# Substitutions in a nanobody designed against a NifU C-terminal domain

The starting design is a 120-residue nanobody that lies across a mostly helical face of a NIF system FeS cluster assembly NifU C-terminal domain-containing protein. Every structure described here is predicted, and every judgement about binding is drawn from such models rather than from measurement.

Target sequence: MQDKVKDVLDKVRPYLVRDGGNVELVGIEGGTVKVKLVGACAGCPHSQMTLKNGIEKILKQEIPEVTEVVAV

Starting nanobody sequence: QVQLQESGGGLVQAGGSLRLSCAASGSTDSIDEMGWYRQAPGKEREQVAGIDSGGSTDYADSVKGRFTISRDNDTVYLQMNSLKPEDTAVYYCAALIVGDSVDEPFEWYWGQGTQVTVSS

A model of the two together, with the target as the first chain:
């Protein structure tokens, strides 16, 4: 599961923020994927939540074992 | 499919106020978040405020308490009070659409920017 999560995050990463956003995989516990949004997308918690929700939607779609994504 | 038109920039003295507007047109029902970004010469673009489709708002620490983002249908406003010279920048309206596919997970749309200059 971790390799699949990394593959999906690698595909998503270029679409974050044009001027330099990134997403780091912090950890996986059960069906919970923990990510950290860094760079230009880190300054406003609201954009972090919108981006995290989008990442969660894609991860659940690609990896059925994922039950939630949390931003740390 | 989304077009953004900013207005309201200009020159203002420190301590003054300015209100920016951003009118969205096109496929606006799909927008998940709108916000304001700014970029000063030689600096990275930074988000100053955001508002989602449910009306929830947030702000960068540097503007909290001075700037207010609001939305009226497809138009988003940024009320800027107690302006400081360090707020001088080009301000950009942005719209974010969250996609359904790993091949296009996010779509960003940007206005052309409006200059805000705060003189001391």
């Amino acid at each position: 599961m971790q390799d699949k999560v990394k593959d999906v995050l690698d595909k998503v990463r270029p679409y974050l923020v044009r001027d330099g956003g990134n997403v780091e995989l912090v950890g996986i516990e059960g069906g919970t994927v923990k990510v950290k949004l860094v760079g230009a997308c880190a300054g406003c918690p609201h954009s972090q939540m919108t981006l995290k929700n989008g990442i969660e939607k894609i991860l659940k779609q690609e990896i059925p074992e994922v039950t939630e994504v949390v931003a740390v | 499919q989304v077009q953004l038109q900013e207005s309201g920039g200009g020159l203002v003295q420190a301590g003054g106020s300015l209100r920016l507007s951003c009118a969205a047109s096109g496929s606006t029902d799909s927008i998940d978040e709108m916000g304001w970004y700014r970029q000063a010469p030689g600096k990275e673009r930074e988000q100053v405020a955001g508002i989602d489709s449910g009306g929830s708002t947030d702000y960068a620490d540097s503007v909290k308490g001075r700037f207010t983002i609001s939305r009226d249908n497809d138009t988003v406003y940024l009320q800027m009070n107690s302006l400081k010279p360090e707020d001088t920048a080009v301000y950009y309206c942005a719209a974010l659409i969250v996609g359904d596919s790993v091949d296009e997970p996010f779509e960003w749309y940007w206005g052309q920017g409006t200059q805000v200059t705060v003189s001391s």

Residues are numbered sequentially along each chain, without an antibody numbering scheme. The nanobody's CDR3 covers a largely hydrophobic patch, where its F106 rests against target V12, Y15, L16, L51, G54 and I55. CDR1 and CDR2 meet a more polar stretch around target H46, S47 and T50. In the framework, binder Q47 contacts target C44 and S47, and binder R45 pairs with target D19.

Each step makes substitutions in the nanobody and is compared with the reference, the best design up to that point.

## Step 1: E33D, G99S, E104N and W108F

Binder E33 hydrogen-bonds to target S47 and T50, and W108 to the backbone of target Y15 and L16. G99 only grazes target K57 and I58, as E104 does target Y15. Together the substitutions are predicted to be harmful and are discarded. The variant has no reliable pose. A shorter acid and a ring without an NH could each forfeit hydrogen bonds, but their effects cannot be separated.

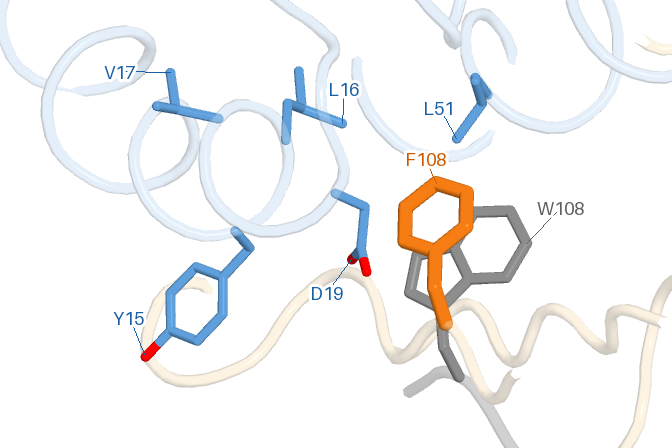
W108F near target Y15, L16 and V17, with the old side chain in gray, the new one in orange and target residues in blue. In every panel, a dashed line is a polar contact in that particular model; the text goes by what most predictions agree on, which may be fewer bonds.

## Step 2: D58T, G99I, S101F and F106K

Binder D58 lies against target P45 and H46, G99 and S101 skim target I58, and F106 occupies the hydrophobic patch. This set is expected to reduce affinity sharply, so the reference stands. No dependable pose emerges. Placing a charged lysine among nonpolar side chains is a plausible cause, though it is not tested alone.

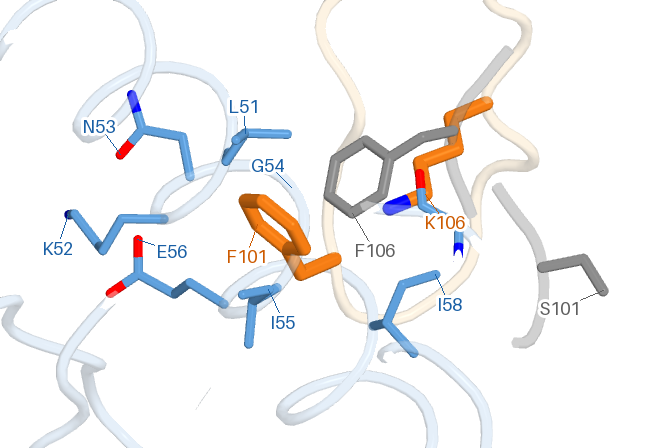
F106K and S101F near target Y15, L51, I55 and I58, with the variant laid onto the earlier design's pose.

## Step 3: I51V, G99K, D100H and P105V

Binder I51 and G99 make only marginal contact. D100 forms a salt bridge with target K57, and P105 sits on target V12 and Y15. The combination is predicted to be deleterious and is dropped. Its placement is uncertain, but losing an acid and adding a lysine near target K57 may be unfavorable, as may removing proline's restraint on the loop.

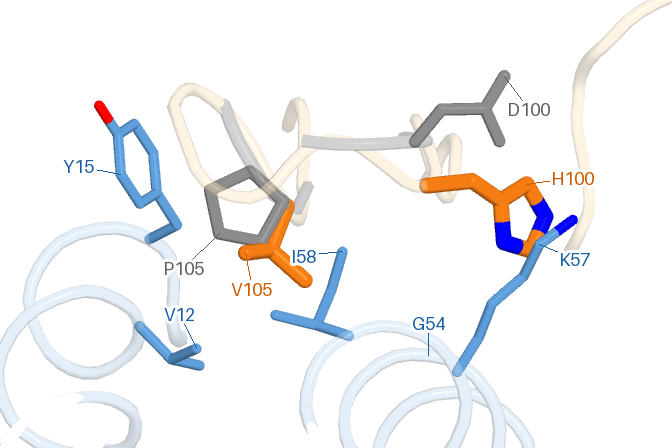
P105V and D100H with target V12, Y15, K57 and I58.

## Step 4: V102I

Binder V102, in CDR3, nestles against target K11, I58 and E62. Lengthening it by one carbon is predicted to be neutral, and valine stays. Isoleucine keeps those neighbors and also reaches target V8, a contact that brings no evident gain in this background.

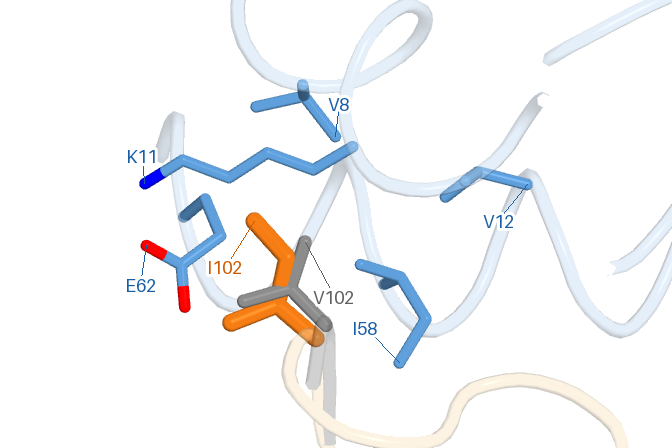
V102I among target V8, K11, V12, I58 and E62.

## Step 5: D52Q, T57I, D103S and W108R

In CDR2, binder D52 hydrogen-bonds to target H46, while T57 has no stable partner. In CDR3, D103 makes a backbone hydrogen bond to target Y15, and W108 lies on target L16 and V17. The set is expected to enhance affinity greatly and becomes the reference.

Binder R108 now forms a salt bridge with target D19. Q52 rests on target H46 and hydrogen-bonds to target T50, S103 preserves the backbone bond, and I57 brushes target H46. Binder D58 gains hydrogen bonds to target H46 and the S47 backbone, while E33 loses its bond to target T50 and F106 leaves target V12 and Y15. The new charge pair and rearranged polar network probably outweigh these losses, although no single substitution can be credited.

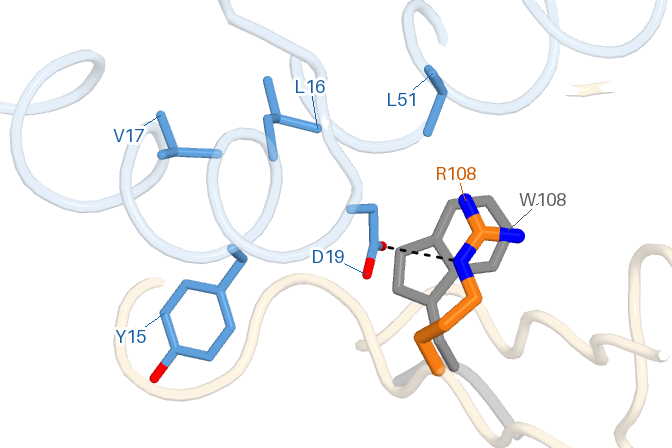
W108R beside target Y15, L16, V17 and D19.

## Step 6: V102I

Binder V102 still touches target K11, I58 and E62. On the new reference, the same substitution is predicted to be beneficial, and it is kept. Isoleucine again reaches target V8, but now binder P105 also settles on target I58 and F106 returns to target Y15. The extra carbon may help seat the whole loop in this background, so an earlier neutral result need not be final.

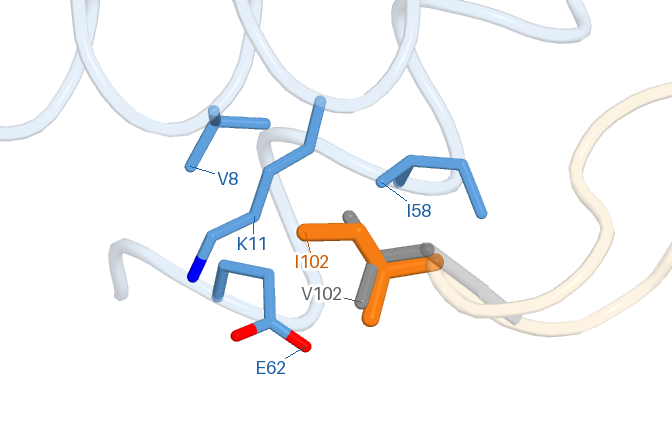
V102I with target V8, K11, I58 and E62.

## Step 7: S56K

Binder S56, in CDR2, leans on target H46. Lysine here is predicted to be harmless, without benefit, and is not adopted. It touches the same histidine and finds no salt bridge, suggesting that its charge goes unused.

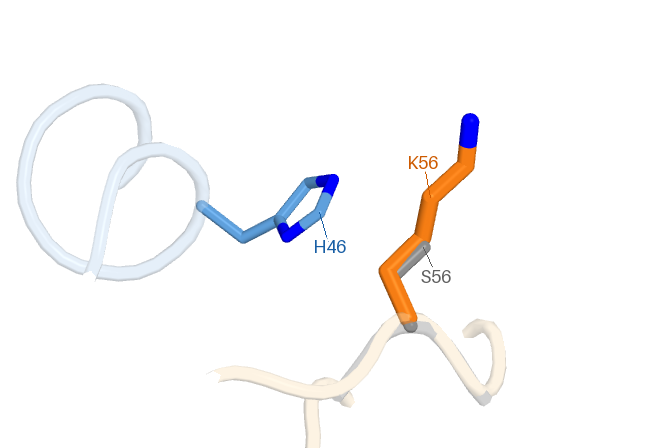
S56K next to target H46.

## Step 8: I102L

Binder I102 fits against target V8, K11, I58 and E62. Exchanging it for its isomer is expected to reduce affinity, so isoleucine remains. Leucine misses target V8, and binder P105 parts from target I58. Since the two residues are equal in size, the position of the branch is the likely difference.

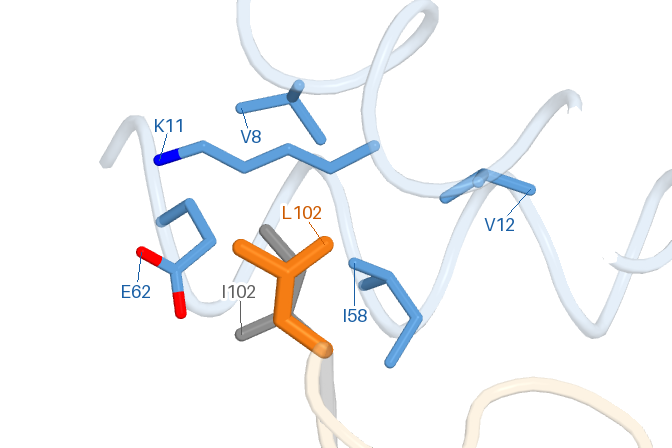
I102L among target V8, K11, V12, I58 and E62.

## Step 9: Q52Y, I102V, S103D and R108W

Binder Q52 bonds to target T50, I102 reaches target V8, S103 holds target Y15 through the backbone, and R108 pairs with target D19. The last three revert to their starting identities. The result is predicted to be very harmful and is rejected. No pose is trustworthy, but the outcome is consistent with surrendering the salt bridge and isoleucine's fit. The bulky tyrosine may also contribute.

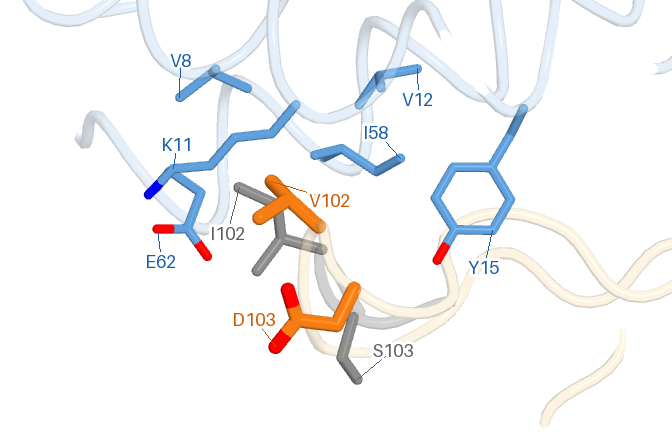
I102V and S103D near target V8, K11, Y15 and I58.

## Step 10: E104N

Binder E104, in CDR3, makes only glancing contact with target Y15. Replacing its acid with a shorter amide is predicted to be neutral, and the reference is unchanged. Asparagine is equally peripheral, which suggests that the charge matters little. Binder P105 loses target I58 without apparent cost, so that contact alone is unlikely to explain steps 6 and 8.

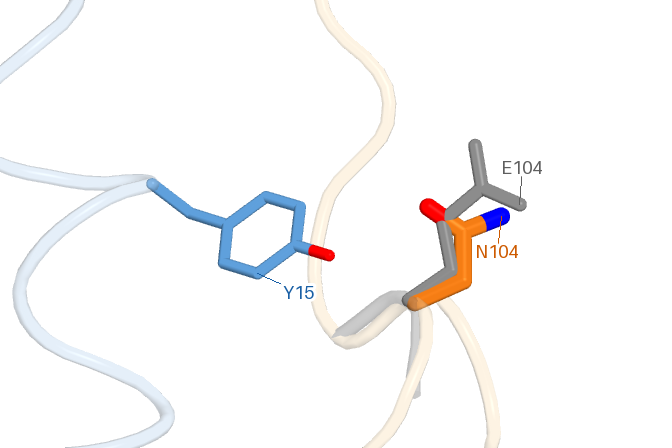
E104N beside target Y15.

## Step 11: D58T, Y59P, G99T and E104H

Binder D58 now lies against target C44 and H46, bonding to H46 and to the backbone of H46 and S47. Y59 skirts the target's C41–C44 loop, G99 makes a backbone hydrogen bond to target K57, and E104 grazes target Y15. These substitutions are predicted to be strongly deleterious and are set aside. The model cannot place the variant securely. Threonine probably cannot reproduce aspartate's bonds, and proline may distort the adjoining strand.

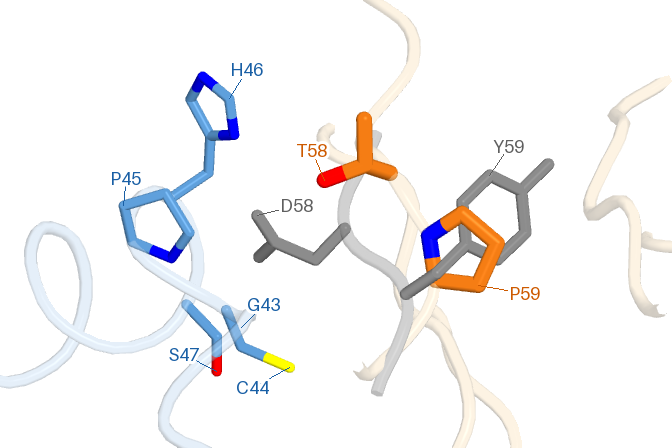
D58T and Y59P near target G43 to S47, with the variant laid onto the earlier design's pose.

## Step 12: D58E

Binder D58, hydrogen-bonded to target H46 and S47, is lengthened with its charge intact. A large reduction in affinity is expected, and aspartate is retained. Glutamate still touches target H46 but loses the hydrogen bonds and the contact with target C44. Binder G99 also releases target K57, and P105 leaves target I58. New contacts from binder E33 to target T50, and from L96 to target T50 and L51, do not compensate. The site appears to need a carboxylate at just the right distance.

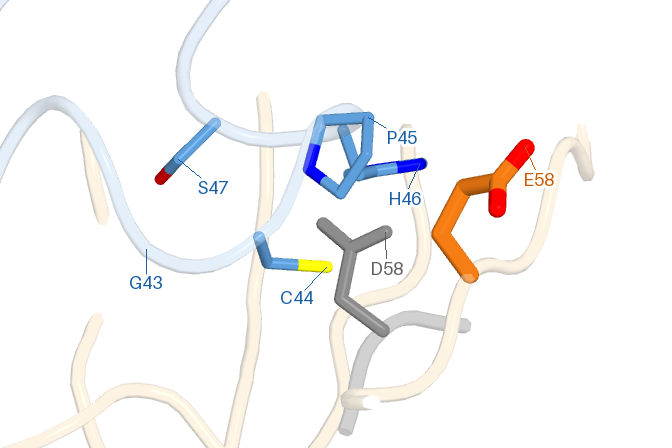
D58E against target C44, P45, H46 and S47.

## Step 13: S101V, S103I, F106Y and R108K

Binder S101 skims target I58 and Q61, S103 bonds to target Y15, F106 fills the hydrophobic patch, and R108 pairs with target D19. The set is predicted to be severely harmful and goes no further. Without a credible pose, the cause is uncertain. Tyrosine might bury an unpartnered hydroxyl, and lysine might engage the aspartate less well than arginine does.

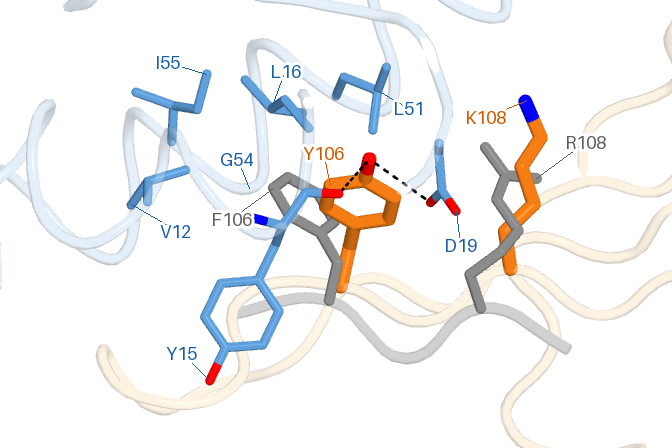
F106Y and R108K with target Y15, L16, D19, L51 and I55.

## Step 14: D58N, L96Q, D100H and R108K

Binder D58 bonds to target H46 and S47, and L96 lightly touches target T50 and L51. D100 and R108 form salt bridges with target K57 and D19, respectively. Affinity is expected to fall steeply, and the reference holds. The pose is unresolved. Asparagine keeps aspartate's length but swaps an acceptor for a donor, which could upset its bonds, while both salt bridges are also put at risk.

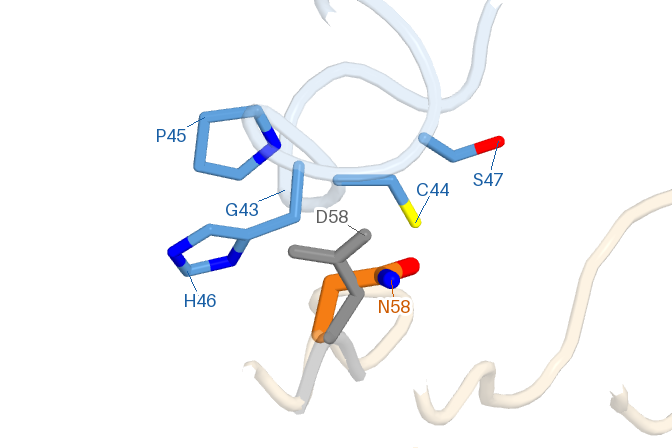
D58N near target C44, H46 and S47, with the variant laid onto the earlier design's pose.

## Step 15: Q52Y, D58L, P105Y and R108K

Binder Q52 and D58 both contact target H46, P105 lies on target V12, Y15 and I58, and R108 meets target D19. This combination is predicted to be highly deleterious and is not kept. Its binding mode is unclear. Leucine's side chain cannot hydrogen-bond, and the tyrosines may crowd sites that suit smaller residues.

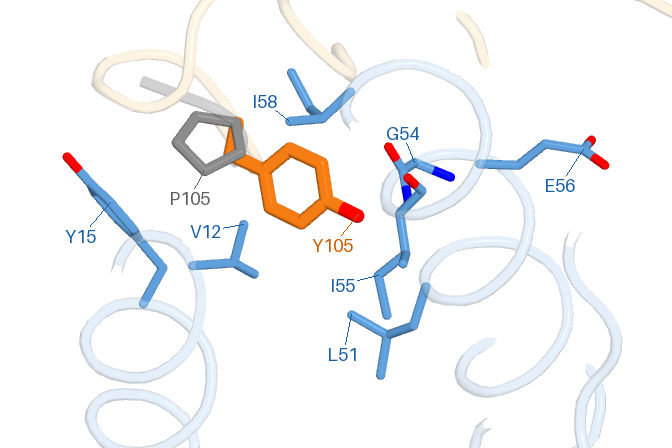
P105Y near target V12, Y15, I55 and I58.

## Step 16: S30R, S56K and I57S

Binder S30, in CDR1, has no lasting contact with the target. S56 rests on target H46, which I57 just reaches. Together these substitutions are predicted to be helpful and are carried forward. R30 remains unengaged, K56 and S57 mirror their predecessors' contacts, and framework Q47 gains contact with target C41. The contacts do not clearly explain the improvement, and S56K alone was neutral in the models.

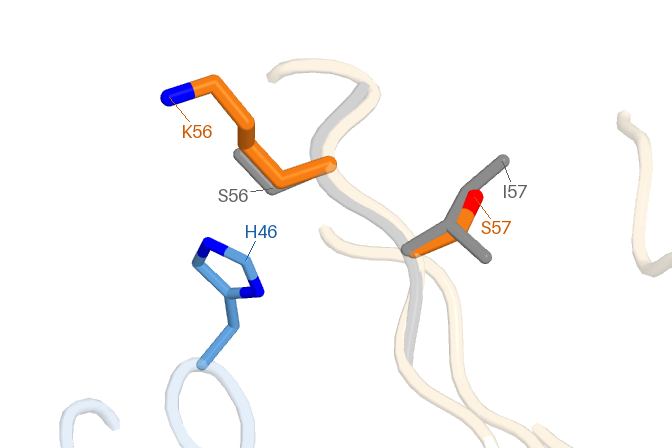
S56K and I57S beside target H46.

## The final design and what the target favors

The best design is that of step 16, which carries S30R, D52Q, S56K, T57S, V102I, D103S and W108R. Its interface is modelled with confidence, and its predicted binding is much stronger than that of the start.

Final nanobody sequence: QVQLQESGGGLVQAGGSLRLSCAASGSTDRIDEMGWYRQAPGKEREQVAGIQSGGKSDYADSVKGRFTISRDNDTVYLQMNSLKPEDTAVYYCAALIVGDSISEPFERYWGQGTQVTVSS

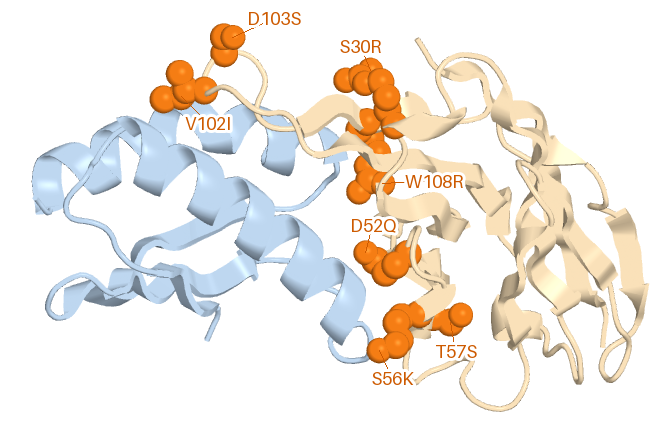
The final complex, with the target in pale blue, the binder in pale orange and side chains that differ from the start as orange spheres.

The predictions favor a binder that joins precise polar contacts to close hydrophobic packing. The clearest preferences come from single substitutions: aspartate at binder position 58, bonding to target H46 and S47, and isoleucine at 102, reaching target V8. Glutamate and leucine, respectively, are poor replacements despite their similar chemistry.

Support for other positions comes from contacts and combined substitutions. The models favor binder F106 and P105 on the patch around target Y15, R108 opposite target D19, and Q52 beside target H46 and T50. Binder E33 and Q47 hold target S47, while G99, D100 and S103 secure CDR3 through backbone hydrogen bonds. Binder positions 56 and 104 tolerate the single polar replacements tried. The predictions argue against changing the length or charge of binder D58 and, less directly, against polar groups at 106, bulky rings at 52 or 105, and replacing R108.